# Tuning a minibinder against a Flavobacteriaceae response regulator

Target, a response regulator from Flavobacteriaceae: MEVLIFENEFVFLETAFNYVNDLFFNKAINFSVYTKSQDFKSFEKVNKYDAVIVDISLSVKSDLDGFGILKKLQSINYSSEKIIVMTGNHKIEESLNEKGLSNGYDILTKPIEIIALKEFLLKRKKIN

Starting binder, 87 residues: SKLSKKELKKEVKKLEKLKDEIEDLIEKLKDKVDEDIKNNLESYPIKIDKIKKKIKNGDLDSIEVIFYLFQMKNWAKRLKEILKEVQ

A model of the two together, with the target as the first chain:
Amino acid sequence: MEVLIFENEFVFLETAFNYVNDLFFNKAINFSVYTKSQDFKSFEKVNKYDAVIVDISLSVKSDLDGFGILKKLQSINYSSEKIIVMTGNHKIEESLNEKGLSNGYDILTKPIEIIALKEFLLKRKKIN
Amino acid sequence: SKLSKKELKKEVKKLEKLKDEIEDLIEKLKDKVDEDIKNNLESYPIKIDKIKKKIKNGDLDSIEVIFYLFQMKNWAKRLKEILKEVQ
């Protein structure tokens, strides 16, 4: 299972992601992590990923923020059901609506809850 | 495997201690961070209380309980690091 992650502070989340992978996925998930949108040079090949996790608050040095990445994925017809939005903002749905991104994304709020992460990743495994 | 009533009470006590530590850290941080971070910090006790309910209701196996407590320790560790950065 291939999972693409846009997150600038993944070092603080890595333990949760690795533990979920180890306990519930038999270490079969490959995580590809990028802190800046321009470091991922393969958007034309994004369909190889079974899930994309987008943190709304990317590095200020990123060409696209999380909203920009969501718009990019939409523009290339990447399935919204394979997208997980990660945020510390409890009112993210209002912000998504204001930007024309109201696609009913699964939202993983920070601090990350391990069971929620497991359930969202398992859902994407079942889609694929 | 499911935890016994005695084991559940023991794990809930560990969770309460971690919750108290996290709340103390949040109190120290709340006036030193912006409003978005402050609002996120207020979600921590809510999430801990949801985990406590799952443990008390027997909805989690023993591995899941251990992992949640480990995750809460990492939350406390991260909050301590933020506190050092803003002091």

The site spans target helix residues, including F12, Y19, F24 and I114, and loop residues, including E9, G88 and K110 to E113. All structures here are modelled, so every binding effect is a prediction rather than a measurement.

Each step alters the parent sequence, the best binder so far. Substituted positions always belong to the binder.

## 1. Position 81

Problem: True or false: E to H at position 81 is predicted to favor binding.

Solution: True, by a wide margin. The starting binder has no reliable pose, whereas the variant docks with H81, in helix 3, against target F12. A ring plausibly suits this aromatic neighbor better than a carboxylate does. The variant becomes the parent sequence.

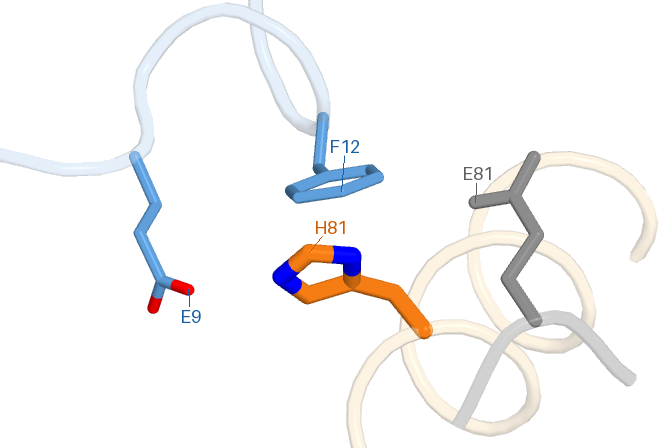
E to H at position 81 near target E9 and F12, with the old side chain gray, the new one orange and target residues blue. These views use one predicted model apiece and draw its polar contacts as dashes; the text goes by what most predictions agree on, which may be fewer bonds.

## 2. Positions 42 and 43

Problem: Should I prioritize E to K at position 42 with S to R at position 43?

Solution: No; predicted binding falls. Both original helix 2 residues hydrogen-bond to the backbone of target G88. K42 makes no lasting contact, and R43 rests on target T109. Losing those bonds may outweigh new ones from binder N40, but neither substitution is tested alone.

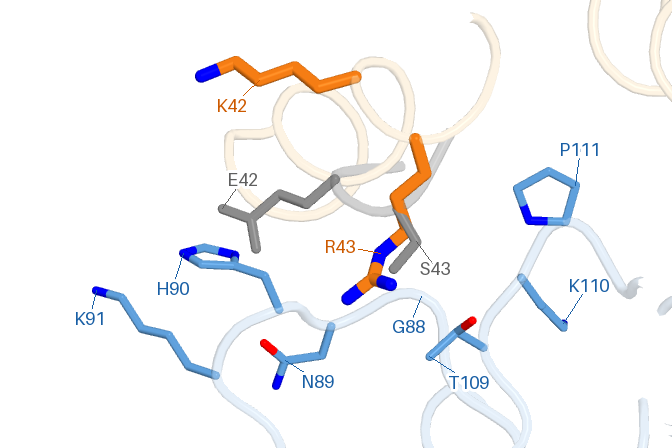
E to K at position 42 and S to R at position 43, near target G88, H90 and T109.

## 3. Positions 41, 70 and 78

Problem: True or false: combining L to F at position 41, F to Y at position 70 and R to A at position 78 weakens predicted binding.

Solution: True, greatly, and no reliable pose remains. In the parent sequence, L41 grazes target G88, F70 lies against target T15, Y19 and I114, and R78 forms a salt bridge with target E9. Added bulk, an extra hydroxyl or the lost charge could each contribute.

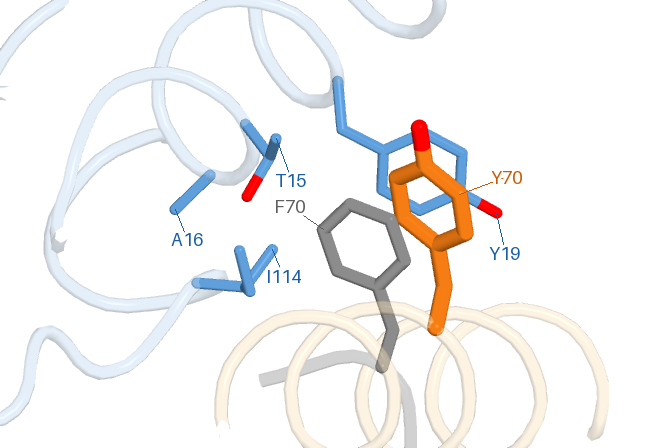
F to Y at position 70, near target T15, A16, Y19 and I114.

## 4. Position 1

Problem: True or false: S to Q at position 1 should favor binding in the models.

Solution: False; predicted binding is essentially unaffected. Neither residue at this terminal loop position keeps contact with the target, and the parent sequence stays.

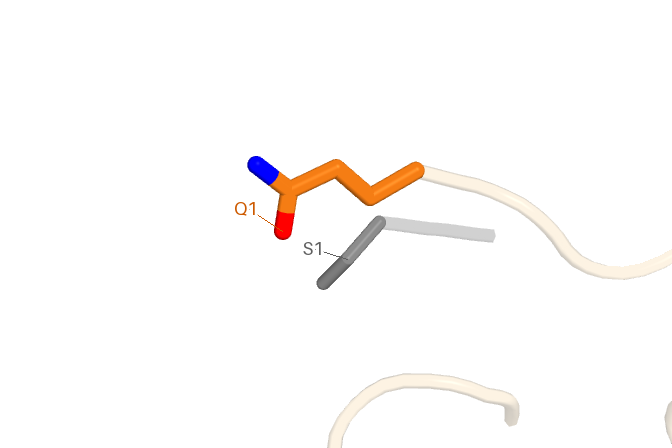
S to Q at position 1, with no target residue close enough to draw.

## 5. Position 37

Problem: Is I to K at position 37 worth prioritizing?

Solution: No; expected binding drops. Neither side chain steadily touches the target, yet binder I46 loses target H90 and binder W75 loses target I112. Replacing a hydrophobic residue with a charged one may unsettle helix 2 indirectly.

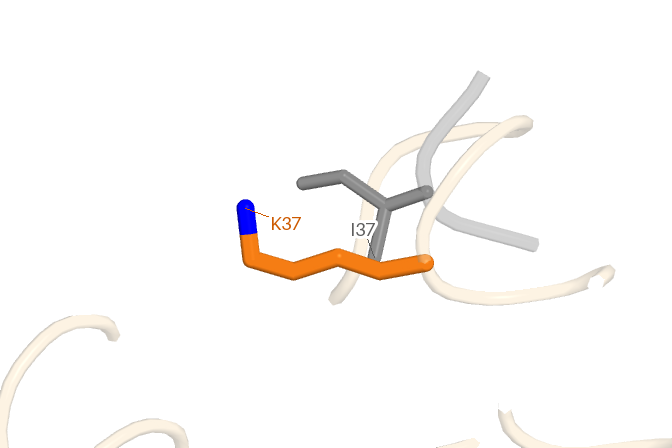
I to K at position 37, with no target residue within drawing range.

## 6. Position 41

Problem: True or false: with L to F at position 41 alone, the binder is predicted to hold less tightly.

Solution: True, much less tightly, and without a dependable pose. L41 only brushes target G88, so the larger ring may disturb how helix 2 sits. This substitution is enough to reproduce the loss in step 3, leaving the other two unjudged.

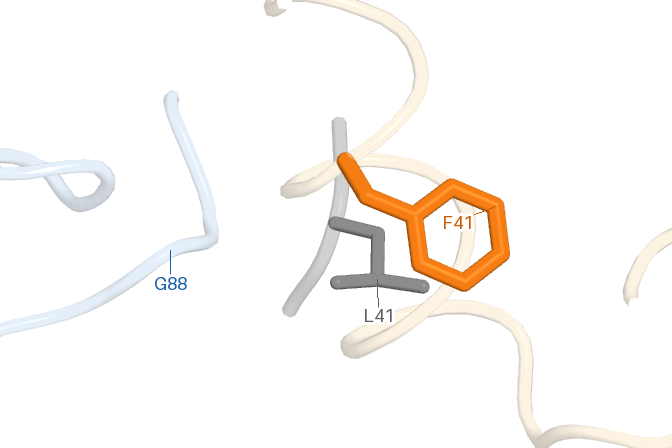
L to F at position 41 near target G88, with the variant overlaid on the earlier pose.

## 7. Position 71

Problem: True or false: Q to Y at position 71 would improve computed binding.

Solution: False; it is predicted to weaken binding sharply. Q71, in helix 3, touches target E113 and I114 and hydrogen-bonds to the I114 backbone. Tyrosine bonds to the target I112 backbone instead, and the pose shifts, breaking binder K47's bond to target T109. The ring seems too bulky for the original fit.

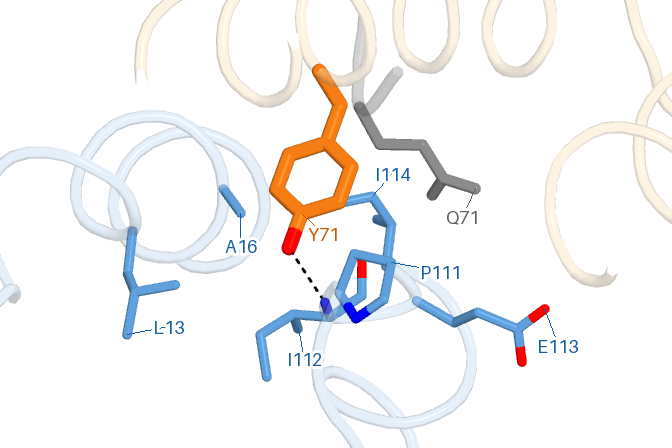
Q to Y at position 71, near target A16, I112, E113 and I114.

## 8. Positions 44 and 67

Problem: Should I prioritize Y to L at position 44 with F to E at position 67?

Solution: No; predicted binding falls steeply, and the pose becomes uncertain. Y44 had covered target K110 and P111, while F67 had covered target Y19, L23, F24, I114 and I115. A carboxylate seems ill-suited to that hydrophobic patch, though the pair cannot separate the two effects.

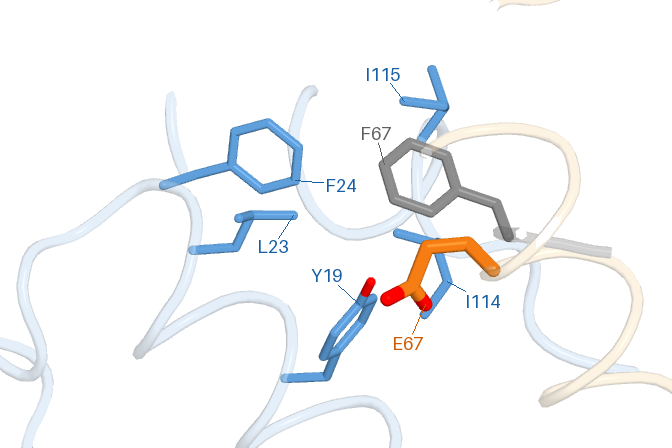
F to E at position 67, overlaid on the earlier pose near target Y19, L23, F24, I114 and I115.

## 9. Position 39

Problem: True or false: N to Y at position 39 gives a weaker predicted binder.

Solution: True. N39, in helix 2, skims target G88 and N89. Tyrosine presses against N89, but binder W75 loses target I112. The local gain may come at the expense of the fit elsewhere.

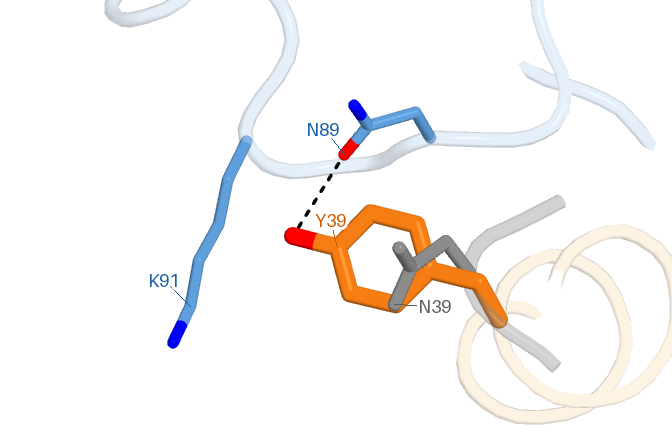
N to Y at position 39, near target N89 and K91.

## 10. Position 44

Problem: True or false: Y to L at position 44, by itself, favors modelled binding.

Solution: False; predicted binding is far weaker. Leucine keeps target P111 but loses K110, and the pose moves, taking binder F67 off target L23 and F24. Tyrosine's broad ring probably seats helix 2 on this loop. Step 8's loss therefore need not come from E67.

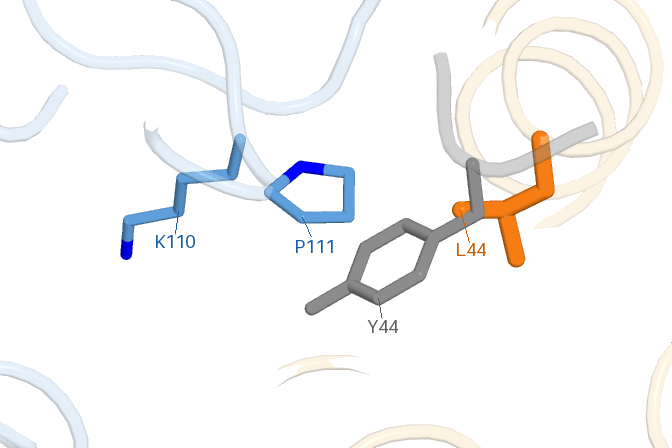
Y to L at position 44, near target K110 and P111.

## 11. Position 43

Problem: Does S to N at position 43 deserve priority?

Solution: Yes; predicted binding rises. Serine hydrogen-bonds only to target G88. Asparagine keeps a bond to that backbone and adds bonds to target H90 and the K110 backbone. Its short amide appears to bridge two loops, which arginine does not do in step 2. N43 is carried forward.

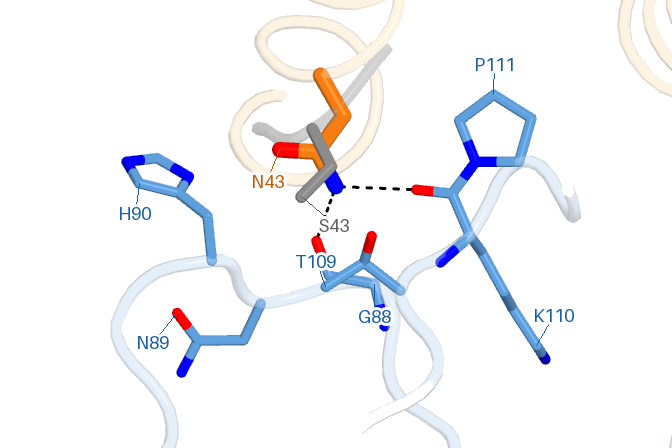
S to N at position 43, near target G88, H90 and K110.

## 12. Positions 67 and 70

Problem: True or false: F to A at position 67 with F to V at position 70 loosens predicted binding.

Solution: False; the pair is predicted to bind more tightly. A67 retains only target I114, V70 keeps target T15, Y19 and I114, and binder I66 now meets target Y19. Smaller side chains may let helix 3 settle more comfortably. Both join the parent sequence, their separate effects unknown.

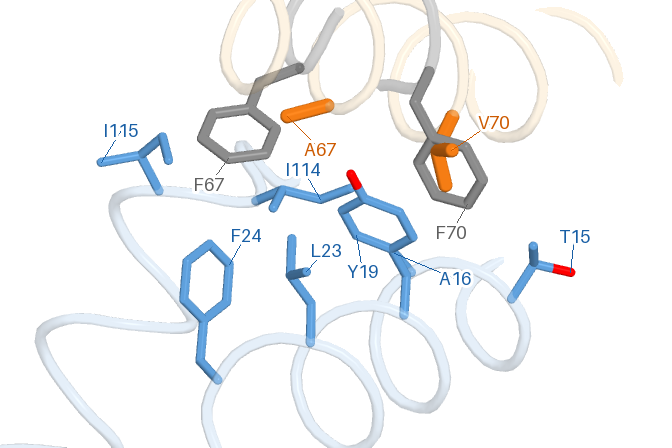
F to A at position 67 and F to V at position 70, near target T15, Y19, F24 and I114.

## 13. Positions 16, 63 and 74

Problem: True or false: E to K at position 16, I to E at position 63 and N to S at position 74 together favor predicted binding.

Solution: True. Position 16, in helix 1, stays out of contact. E63 leans on target F24, which isoleucine hardly reached. S74 replaces asparagine's packing against target F12 with a hydrogen bond to its backbone. Either new contact could help, and all three substitutions are kept.

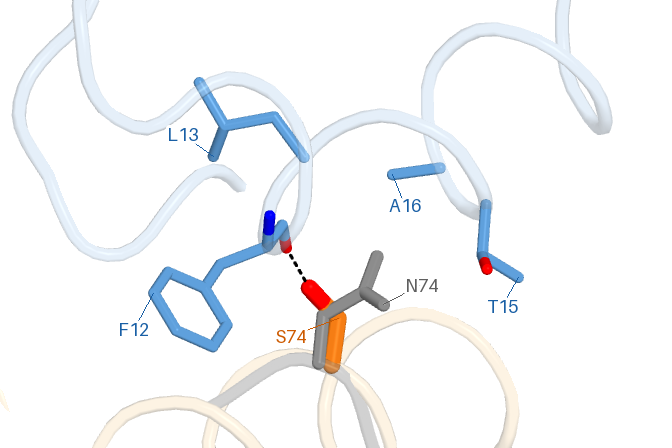
N to S at position 74, near target F12, L13, T15 and A16.

## 14. Position 66

Problem: Should I prioritize I to Q at position 66?

Solution: There is no particular reason to; predicted binding hardly moves. Glutamine only grazes target Y19, where isoleucine lay against it, suggesting that this helix 3 contact contributes little. I66 stays.

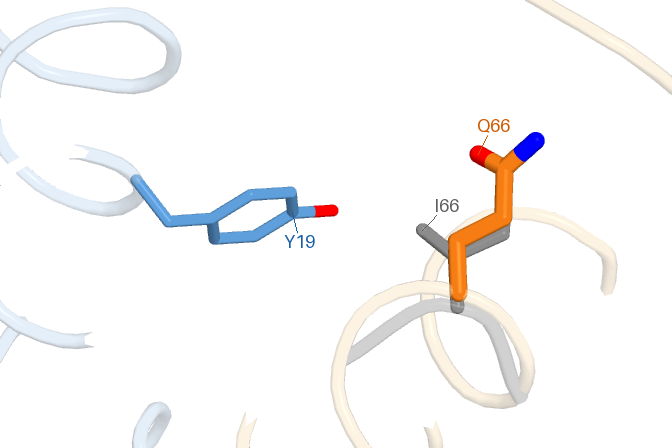
I to Q at position 66, near target Y19.

## 15. Position 78

Problem: True or false: R to H at position 78 is expected to make binding looser.

Solution: False; predicted binding is roughly equal. Histidine still touches target F12 and swaps the salt bridge to target E9 for a hydrogen bond, which apparently serves as well. R78 remains.

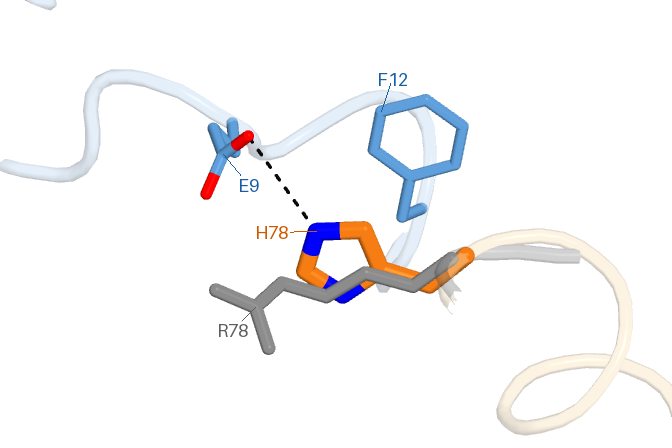
R to H at position 78, near target E9 and F12.

## 16. Position 1

Problem: True or false: S to Q at position 1 would favor predicted binding in the current parent sequence.

Solution: False; computed binding stays about level. The terminus still makes no lasting target contact, and S1 is retained.

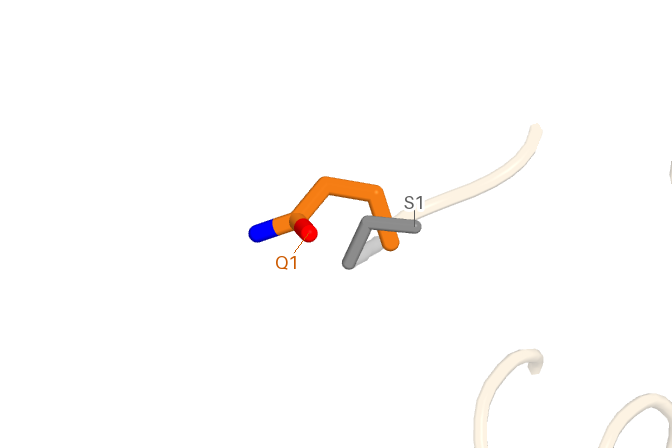
S to Q at position 1, with no target residue near enough to show.

## 17. Position 40

Problem: Should N to S at position 40 be a priority?

Solution: Not particularly; predicted binding is about the same. N40, in helix 2, touches target G88 and hydrogen-bonds to the target K110 backbone. Serine loses both contacts, so they appear dispensable. N40 stays.

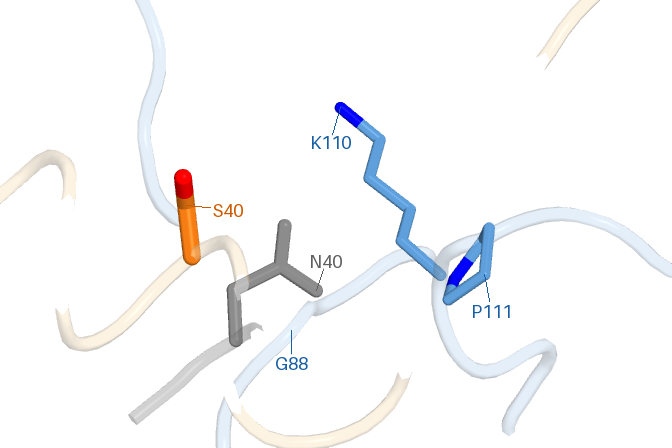
N to S at position 40, near target G88, K110 and P111.

## The resulting binder

The best design comes from step 13, with a confidently modelled interface and far better predicted binding than the start: SKLSKKELKKEVKKLKKLKDEIEDLIEKLKDKVDEDIKNNLENYPIKIDKIKKKIKNGDLDSEEVIAYLVQMKSWAKRLKHILKEVQ

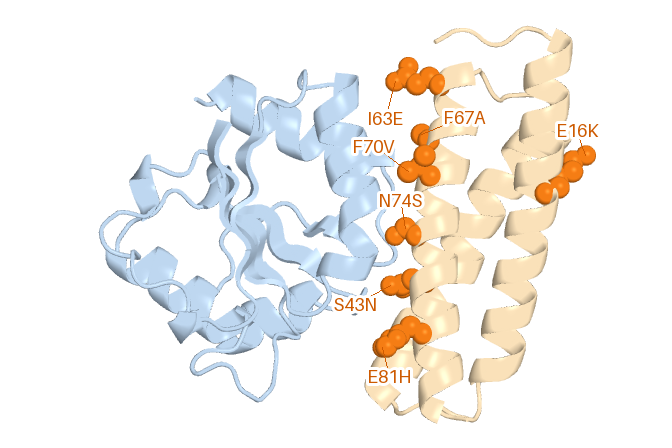
The whole final complex, with the target pale blue, the binder pale orange and side chains that differ from the start as orange spheres.

## What this target wants

On binder helix 2, the predictions favor a short amide at position 43 for the target G88 and K110 backbones, and tyrosine at position 44 against target P111. Binder K47 and K50 form salt bridges with target E113, though neither is varied.

On helix 3, they favor histidine over glutamate at position 81 beside target F12, and glutamine at position 71 for the target I114 backbone. Small nonpolar residues at positions 67 and 70 suit the target Y19 and I114 patch as a pair, while S74 and E63 are supported only alongside K16. The untested binder W75 covers target P111 and I112, and position 78 accepts arginine or histidine opposite target E9.

The models disfavor aromatic replacements at binder positions 39, 41 and 71, leucine at 44, lysine at 37, and K42 paired with R43. The substitutions tried at positions 1, 40 and 66 make little predicted difference.